Target, a YozE SAM-like fold from Microbacteriaceae (possibly one domain of a larger protein): MTQTFPAWLRDQEKRDDEVGEFAQTFADRDDLPEHGGRSIYEGYFASEPASAQAGLDRAWMEFQAHPEPSATSDQPEGLR

Starting binder, a nanobody of 119 residues: QVQLQESGGGLVQAGGSLRLSCAASGILYRILGMAWYRQTPGKQRERIAIIFKSGRTYYVDSVKGRFTISRDDAKNTMYLQMNSLIPEDTAVYYCNLREAVGGTKERFWGRGTQVTVSS

Predicted complex (target, then binder):
């Protein structure tokens, strides 16, 4: 079973770190693309502050490292 | 259980200011963040500002530069300073608190306070 980035991100809202803060801020937006690779989400967040773009980078890295991501994009470096 | 009480709403002329407060009680676990939402009749409730334990804040564009969210952890109270108010700011304002319990989250809501901005 695959999980989309927005679906995974909504599950991160309970965290009190930067990924959790990013999730609490953005995961429930109505226009967040439900599917796509990193470039889709980079484009979506391009108009947000730099701190939101940094949050995306960290969240995407963890999403790619966790079980059954649905995206076909390249994985971030530094994954455990 | 967490209970939230808003205060500070009321009637104000355009260009004026108000300061909303949200006092929290009954906190059992870790606060993740606190937020202000607002709602006009017939529209969905909108989150307009959020402040995290880290102190990081986010604002929607319509209030950025005019509203400031802050928190006083010693009093478990969150504030929203609203400056340069316009009639479009008229709404019921709700505070929201997010608390972590193990691997789960809980969201708590206040009862709301009316803000009315007259021209």
């Amino acid at each position: 079973m695959t999980q989309t980035f927005p679906a995974w991100l909504r599950d991160q809202e309970k965290r009190d770190d930067e990924v959790g803060e990013f999730a609490q801020t953005f995961a429930d937006r109505d226009d967040l693309p439900e599917h796509g690779g990193r470039s889709i989400y980079e484009g979506y967040f391009a108009s947000e502050p730099a701190s939101a773009q940094a949050g995306l980078d960290r969240a995407w890295m963890e999403f790619q490292a966790h079980p059954e991501p649905s995206a076909t994009s390249d994985q971030p470096e530094g994954l455990r | 259980q967490v209970q939230l009480q808003e205060s500070g709403g009321g009637l104000v002329q355009a260009g004026g200011s108000l300061r909303l407060s949200c006092a929290a009680s009954g906190i059992l676990y870790r606060i993740l963040g606190m937020a202000w939402y607002r709602q006009t009749p017939g529209k969905q409730r909108e989150r307009i500002a959020i402040i995290f334990k880290s102190g990081r804040t986010y604002y929607v564009d319509s209030v950025k530069g005019r509203f400031t969210i802050s928190r006083d952890d010693a009093k478990n109270t969150m504030y929203l300073q609203m400056n340069s108010l316009i009639p479009e700011d008229t709404a019921v304002y709700y505070c929201n608190l997010r608390e972590a319990v193990g691997g789960t989250k809980e969201r708590f809501w206040g009862r709301g306070t009316q803000v009315t901005v007259s021209s």

The target site combined helical residues (Glu13, Glu21, Gln24, Thr25, Phe26, Ser51, Ala52) with loop residues (Lys14, Arg15, Asp16, Asp28, Arg29, Glu48, Pro49). Numbering is sequential along each chain, not by an antibody scheme. All structures and outcomes here were computed, and none came from an assay.

Each step made substitutions in the parent, the best binder up to that point. The first parent, the starting nanobody, could not be placed reliably on the target.

## Step 1: Tyr58 and Arg107

Tyrosine 58 to asparagine in CDR2 was paired with arginine 107 to asparagine in CDR3. Neither old residue had contacts that could be assigned. The predicted effect on binding was unfavorable, and the pair was dropped. The variant also lacked a reliable placement, so no contact explained the loss.

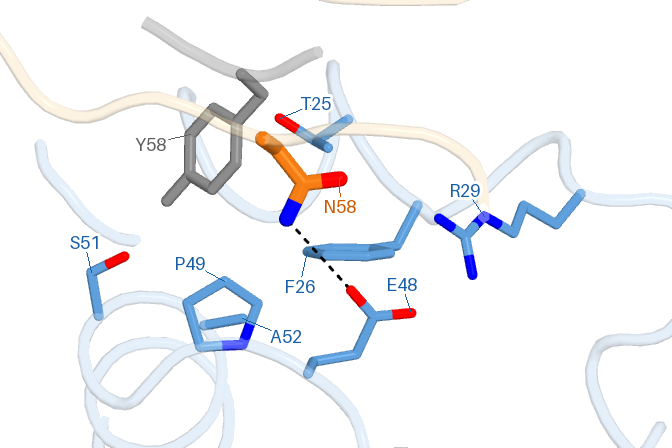
Tyrosine 58 to asparagine near target Thr25, Phe26 and Glu48, with the old side chain gray, the new one orange and target residues blue. These views use one predicted model apiece and draw its polar contacts as dashes; the description keeps to bonds found in a majority of the models.

## Step 2: Arg30

Arginine 30 to lysine changed a CDR1 residue with no known partner. Placed in the parent, it left predicted binding about where it was and was not kept. The positive charge was conserved, and the placement stayed uncertain.

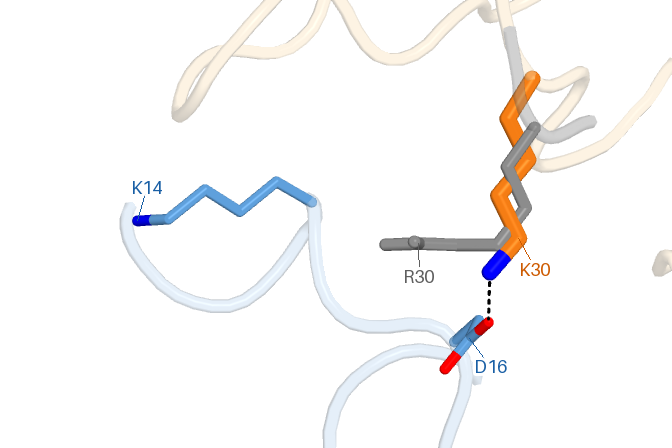
Arginine 30 to lysine, with target Lys14 and Asp16.

## Step 3: Ile50

Isoleucine 50 to tyrosine changed a CDR2 residue whose contacts were likewise unknown. Predicted binding was worse than the parent's, and the parent stayed. No dependable model of the complex showed why the larger side chain fared worse.

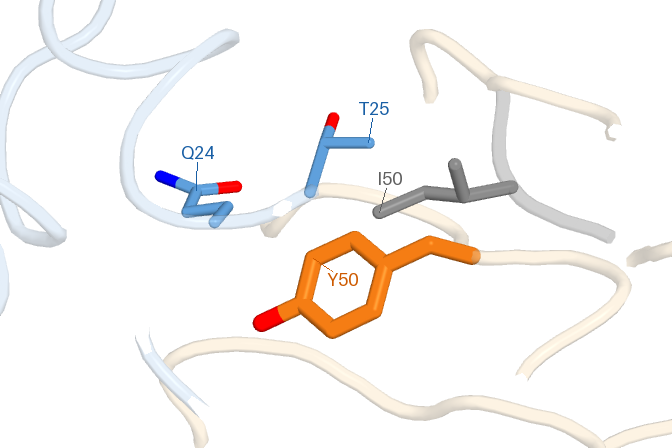
Isoleucine 50 to tyrosine, with target Gln24 and Thr25.

## Step 4: Arg30 and Arg56

Arginine 30 to lysine was now combined with arginine 56 to tryptophan in CDR2. Neither arginine had an identifiable partner. The variant's predicted affinity came out ahead, and it became the parent.

A well-defined complex emerged. Lys30 lay against target Asp16 and formed a salt bridge with it. Trp56 packed on target Glu21, Thr25 and Ser51 and hydrogen-bonded to Ser51. Since Lys30 alone had changed little, the tryptophan probably drove the gain, offering a broad, rigid surface in place of a flexible chain. It was never tested without Lys30, however.

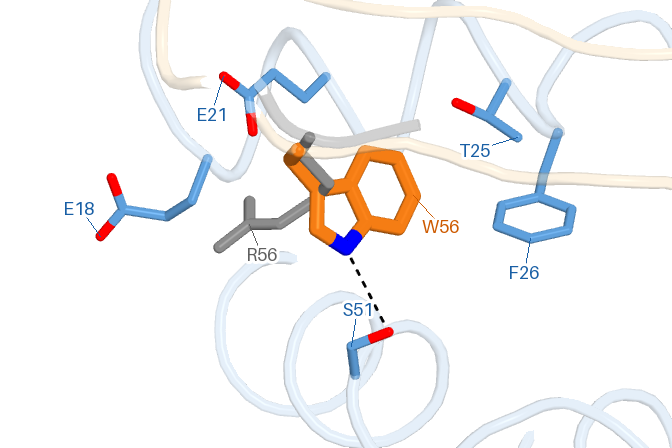
Arginine 56 to tryptophan, with target Glu21, Thr25 and Ser51.

## Step 5: Leu32 and Ile50

Leucine 32 to asparagine in CDR1 came with isoleucine 50 to serine. Leu32 had rested on target Lys14 and Gln24, while Ile50 only grazed Thr25. Predicted affinity went sharply down, and both were discarded. The binder lost its defined position. Both substitutions replaced a hydrophobic side chain with a polar one, which may have weakened packing at the interface or within the nanobody.

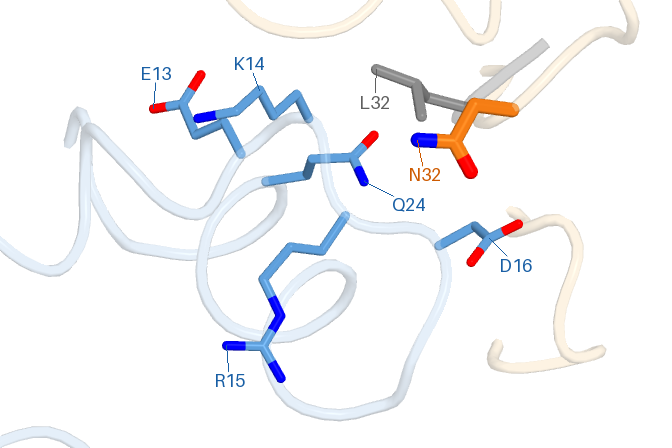
Leucine 32 to asparagine, laid onto the parent's pose, with target Lys14 and Gln24.

## Step 6: Ser54 and Tyr58

Serine 54 to threonine was paired with tyrosine 58 to phenylalanine, both in CDR2. Ser54 had hydrogen-bonded to target Glu21. Tyr58 had packed on target Thr25, Phe26, Glu48 and Pro49, with hydrogen bonds to Arg29 and Glu48.

The predicted effect was strongly unfavorable, and the parent stayed. No reliable placement remained. Phenylalanine lacks the hydroxyl for tyrosine's side-chain hydrogen bonds, and threonine adds a methyl group that may crowd a turn. Either could have been responsible.

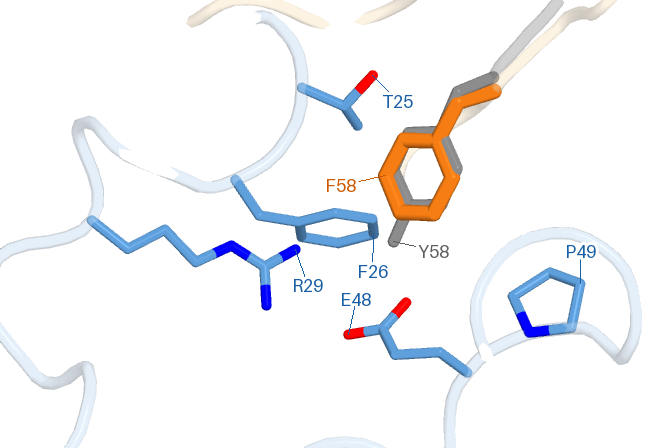
Tyrosine 58 to phenylalanine, with target Thr25, Phe26, Arg29, Glu48 and Pro49.

## Step 7: Trp56

Tryptophan 56 to asparagine changed the residue covering target Glu21, Thr25 and Ser51. It shifted predicted binding far in the unfavorable direction and was rejected. The complex became uncertain again. Asparagine can form hydrogen bonds, as can the original arginine, so the large aromatic face was probably what set tryptophan apart.

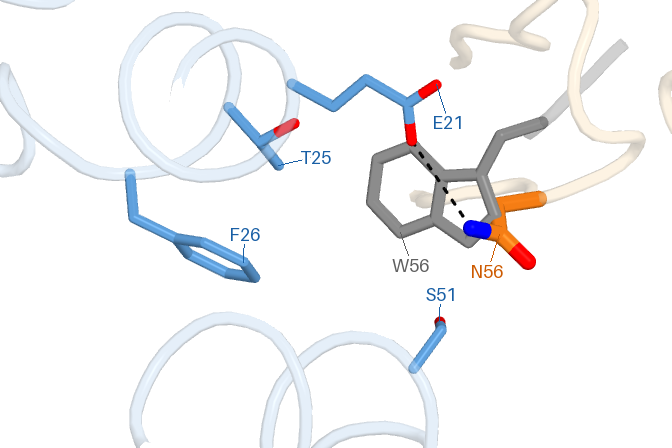
Tryptophan 56 to asparagine, with target Glu21, Thr25 and Ser51.

## Step 8: Leu32

Leucine 32 to tyrosine changed the side chain lying against target Lys14 and Gln24. Predicted binding was far worse than the parent's, and leucine stayed. The variant could not be positioned with confidence. Together with step 5, this suggested a spot suited to a medium-sized aliphatic group, with tyrosine perhaps too bulky and asparagine too polar.

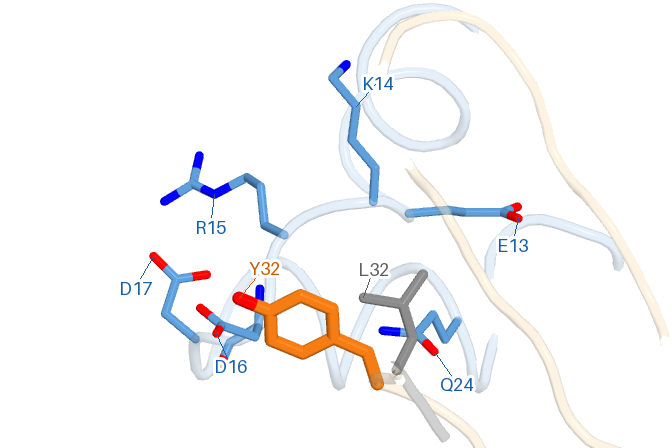
Leucine 32 to tyrosine, laid onto the parent's pose, with target Lys14, Asp16 and Gln24.

## Step 9: Phe52 and Ser54

Phenylalanine 52 to glutamate in CDR2 came with serine 54 to tryptophan. Phe52 had packed on target Glu21 and Gln24, beside Ser54's hydrogen bond to Glu21. The variant's predicted affinity came out far behind, and it was dropped. Its placement was unresolved. Glutamate may have been repelled by Glu21, and tryptophan may not have fitted the serine's space.

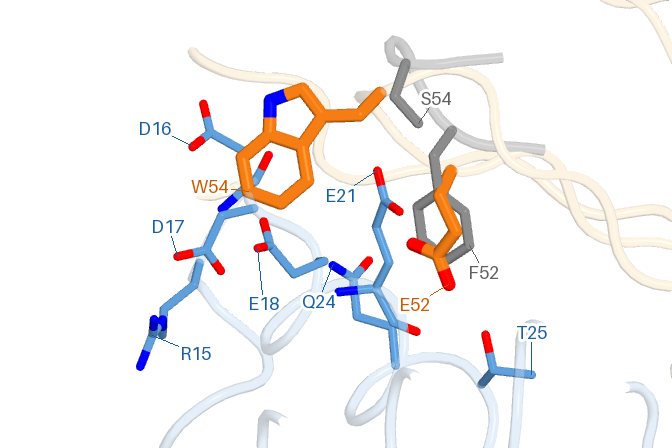
Phenylalanine 52 to glutamate and serine 54 to tryptophan, laid onto the parent's pose, with target Glu21 and Gln24.

## Step 10: Arg98 and Gly103

Arginine 98 to tyrosine was paired with glycine 103 to lysine, both in CDR3. Arg98 had hydrogen-bonded to the backbone of target Gln24, and Gly103 had only brushed Lys14. Predicted affinity fell steeply, and neither was kept. No trustworthy complex resulted. Tyrosine may have missed the backbone bond, or the new lysine may have strained the loop or repelled Lys14.

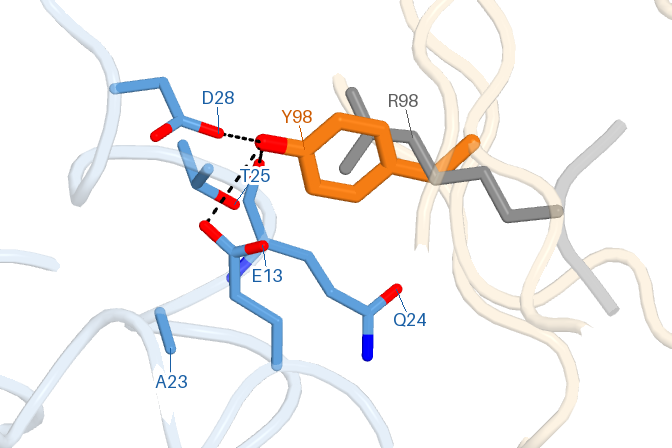
Arginine 98 to tyrosine, with target Gln24, Thr25 and Asp28.

## Step 11: Phe52 and Arg107

Phenylalanine 52 to isoleucine came with arginine 107 to glycine. Phe52 had lain over target Glu21 and Gln24, and Arg107 had formed salt bridges with Glu13 and Asp28. The predicted effect was very unfavorable, and the parent stayed. The binder no longer settled in a clear position. Losing the flat ring, the positive charge or both could account for this.

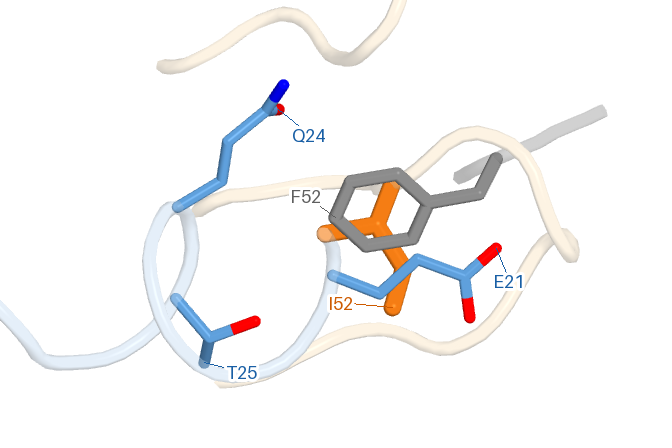
Phenylalanine 52 to isoleucine, with target Glu21, Gln24 and Thr25.

## Step 12: Lys30 and Ser54

Lysine 30 to leucine was paired with serine 54 to aspartate. The old residues had engaged target Asp16 and Glu21, respectively. In the parent, the pair shifted predicted binding heavily for the worse and was set aside. New contacts could not be assigned. Removing a positive charge and adding a negative one probably suited this acidic patch poorly.

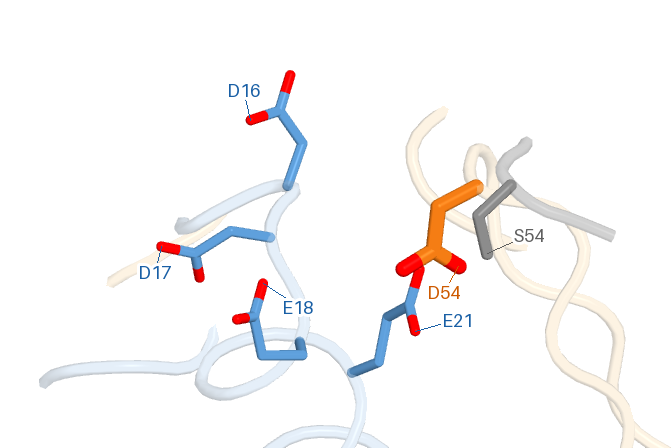
Serine 54 to aspartate, laid onto the parent's pose, with target Asp16, Asp17, Glu18 and Glu21.

## Step 13: Ser54 and Arg98

Serine 54 to proline came with arginine 98 to threonine. The old residues had hydrogen-bonded to target Glu21 and the Gln24 backbone, respectively. Predicted binding was much worse than the parent's, and both were discarded. The placement was again uncertain. Proline cannot donate a hydrogen bond and threonine lacks arginine's reach, so both links may have been lost.

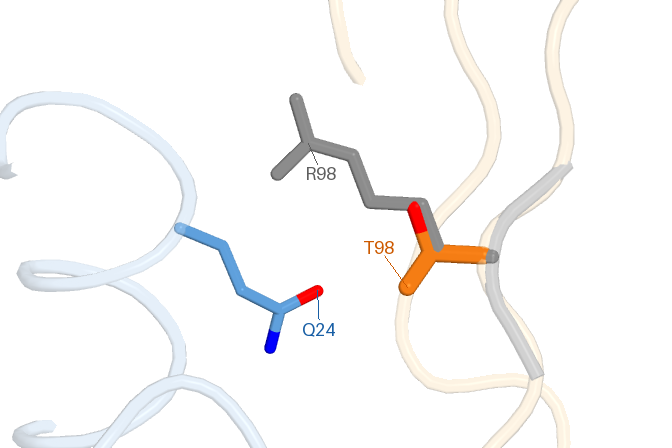
Arginine 98 to threonine, laid onto the parent's pose, with target Gln24.

## Step 14: Lys30 and Ile50

Lysine 30 to threonine was paired with isoleucine 50 to threonine. Lys30 had formed the salt bridge to target Asp16, and Ile50 had made slight contact with Thr25. The variant's predicted affinity came out far behind, and the parent stayed. No firm placement was found. Loss of the salt bridge was a plausible cause, though Ile50 may also have supported the binder's own loop.

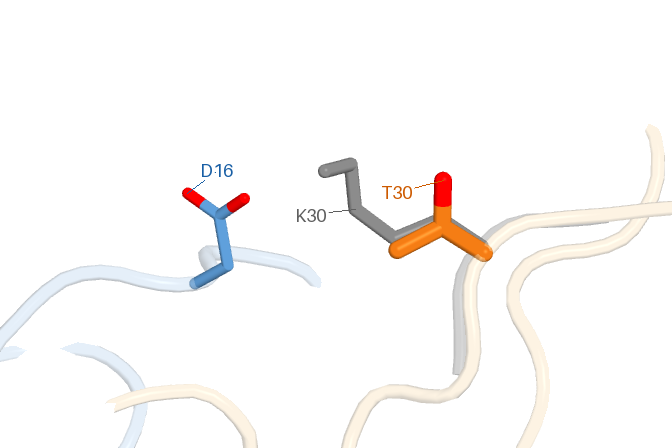
Lysine 30 to threonine, laid onto the parent's pose, with target Asp16.

## Step 15: Lys105

Lysine 105 to leucine changed a CDR3 residue that had packed on target Glu13 and formed a salt bridge with it. Predicted affinity went sharply up, and the variant became the parent.

Leu105 packed on target Glu13, Lys14 and Gln24, and Arg98 gained another hydrogen bond to Gln24. Besides the lysine's salt bridge, the binder lost Leu32's packing on Gln24, Gly33's backbone hydrogen bond to Gln24 and Arg107's salt bridge to Asp28. Polar side chains have nonpolar stems, and covering these with leucine probably outweighed the losses. Removing a positive charge near Lys14 may also have helped.

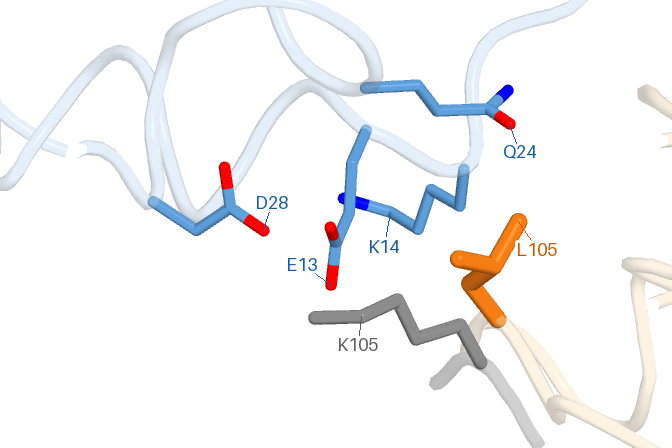
Lysine 105 to leucine, with target Glu13, Lys14 and Gln24.

## Step 16: Gly33 and Lys53

Glycine 33 to alanine in CDR1 came with lysine 53 to arginine in CDR2. Gly33 had only skimmed target Gln24, and Lys53 had no consistent partner. The predicted effect on binding was favorable, and both were kept.

Ala33 still made only slight contact with Gln24, while Arg53 formed a salt bridge with target Asp16. Lys30 stopped packing on Asp16 but kept its own salt bridge. The added charge pairing was a likely contributor, although alanine may have stiffened the backbone, and neither was tested alone.

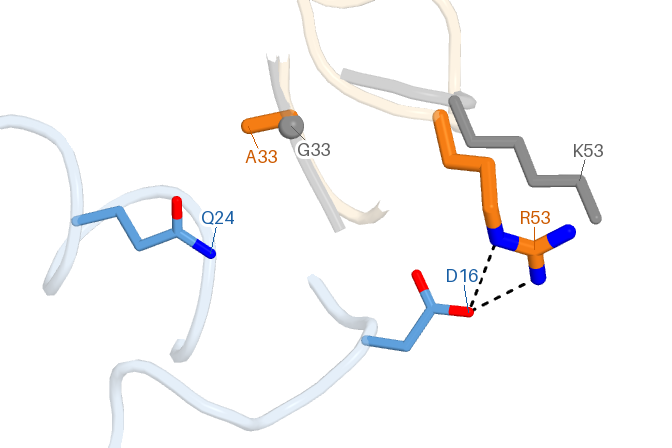
Glycine 33 to alanine and lysine 53 to arginine, with the old binder laid onto the new pose and target Asp16 and Gln24 drawn.

## The resulting design

The best design overall came from step 16: QVQLQESGGGLVQAGGSLRLSCAASGILYKILAMAWYRQTPGKQRERIAIIFRSGWTYYVDSVKGRFTISRDDAKNTMYLQMNSLIPEDTAVYYCNLREAVGGTLERFWGRGTQVTVSS

It carried Lys30, Ala33, Arg53, Trp56 and Leu105. Its interface was modelled with confidence, and its predicted binding was far better than that of the starting nanobody.

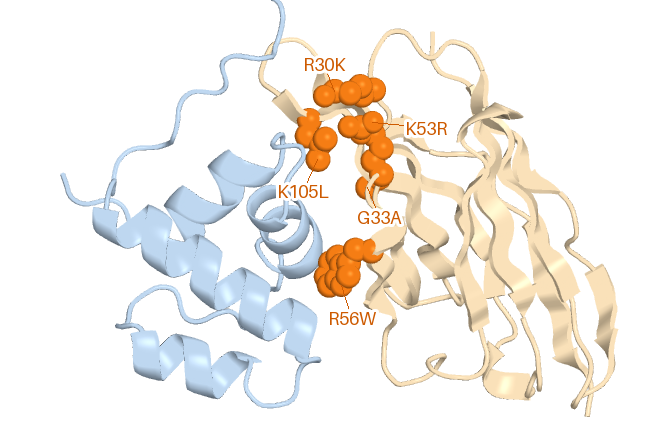
The whole final complex, with the target pale blue, the binder pale orange and the side chains that differ from the start as orange spheres.

## What the predictions favored

The predictions favored aromatic residues in CDR2: Trp56 over target Glu21, Thr25 and Ser51, Phe52 over Glu21 and Gln24, and Tyr58 across Thr25, Phe26, Glu48 and Pro49, with hydrogen bonds to Arg29 and Glu48. Leucine suited binder position 105, against target Glu13, Lys14 and Gln24, and position 32, finally against Lys14 and Asp16. Single substitutions supported positions 32, 56 and 105 most directly, while the case for the others rested largely on pairs and modelled contacts.

Around this packing, the models favored positive charges at binder positions 30 and 53 for target Asp16, and at 107 for Glu13. The small Ser54 hydrogen-bonded to target Glu21, Arg98 to Gln24, and framework Arg47 to the backbone of Gln24 and Thr25.

The predictions argued against shrinking Trp56, making Leu32 bulkier or polar, replacing Ile50 or Ser54, and bringing negative charge near Glu21. They also suggested that a salt bridge need not be preserved where a hydrophobic side chain can cover more of the target.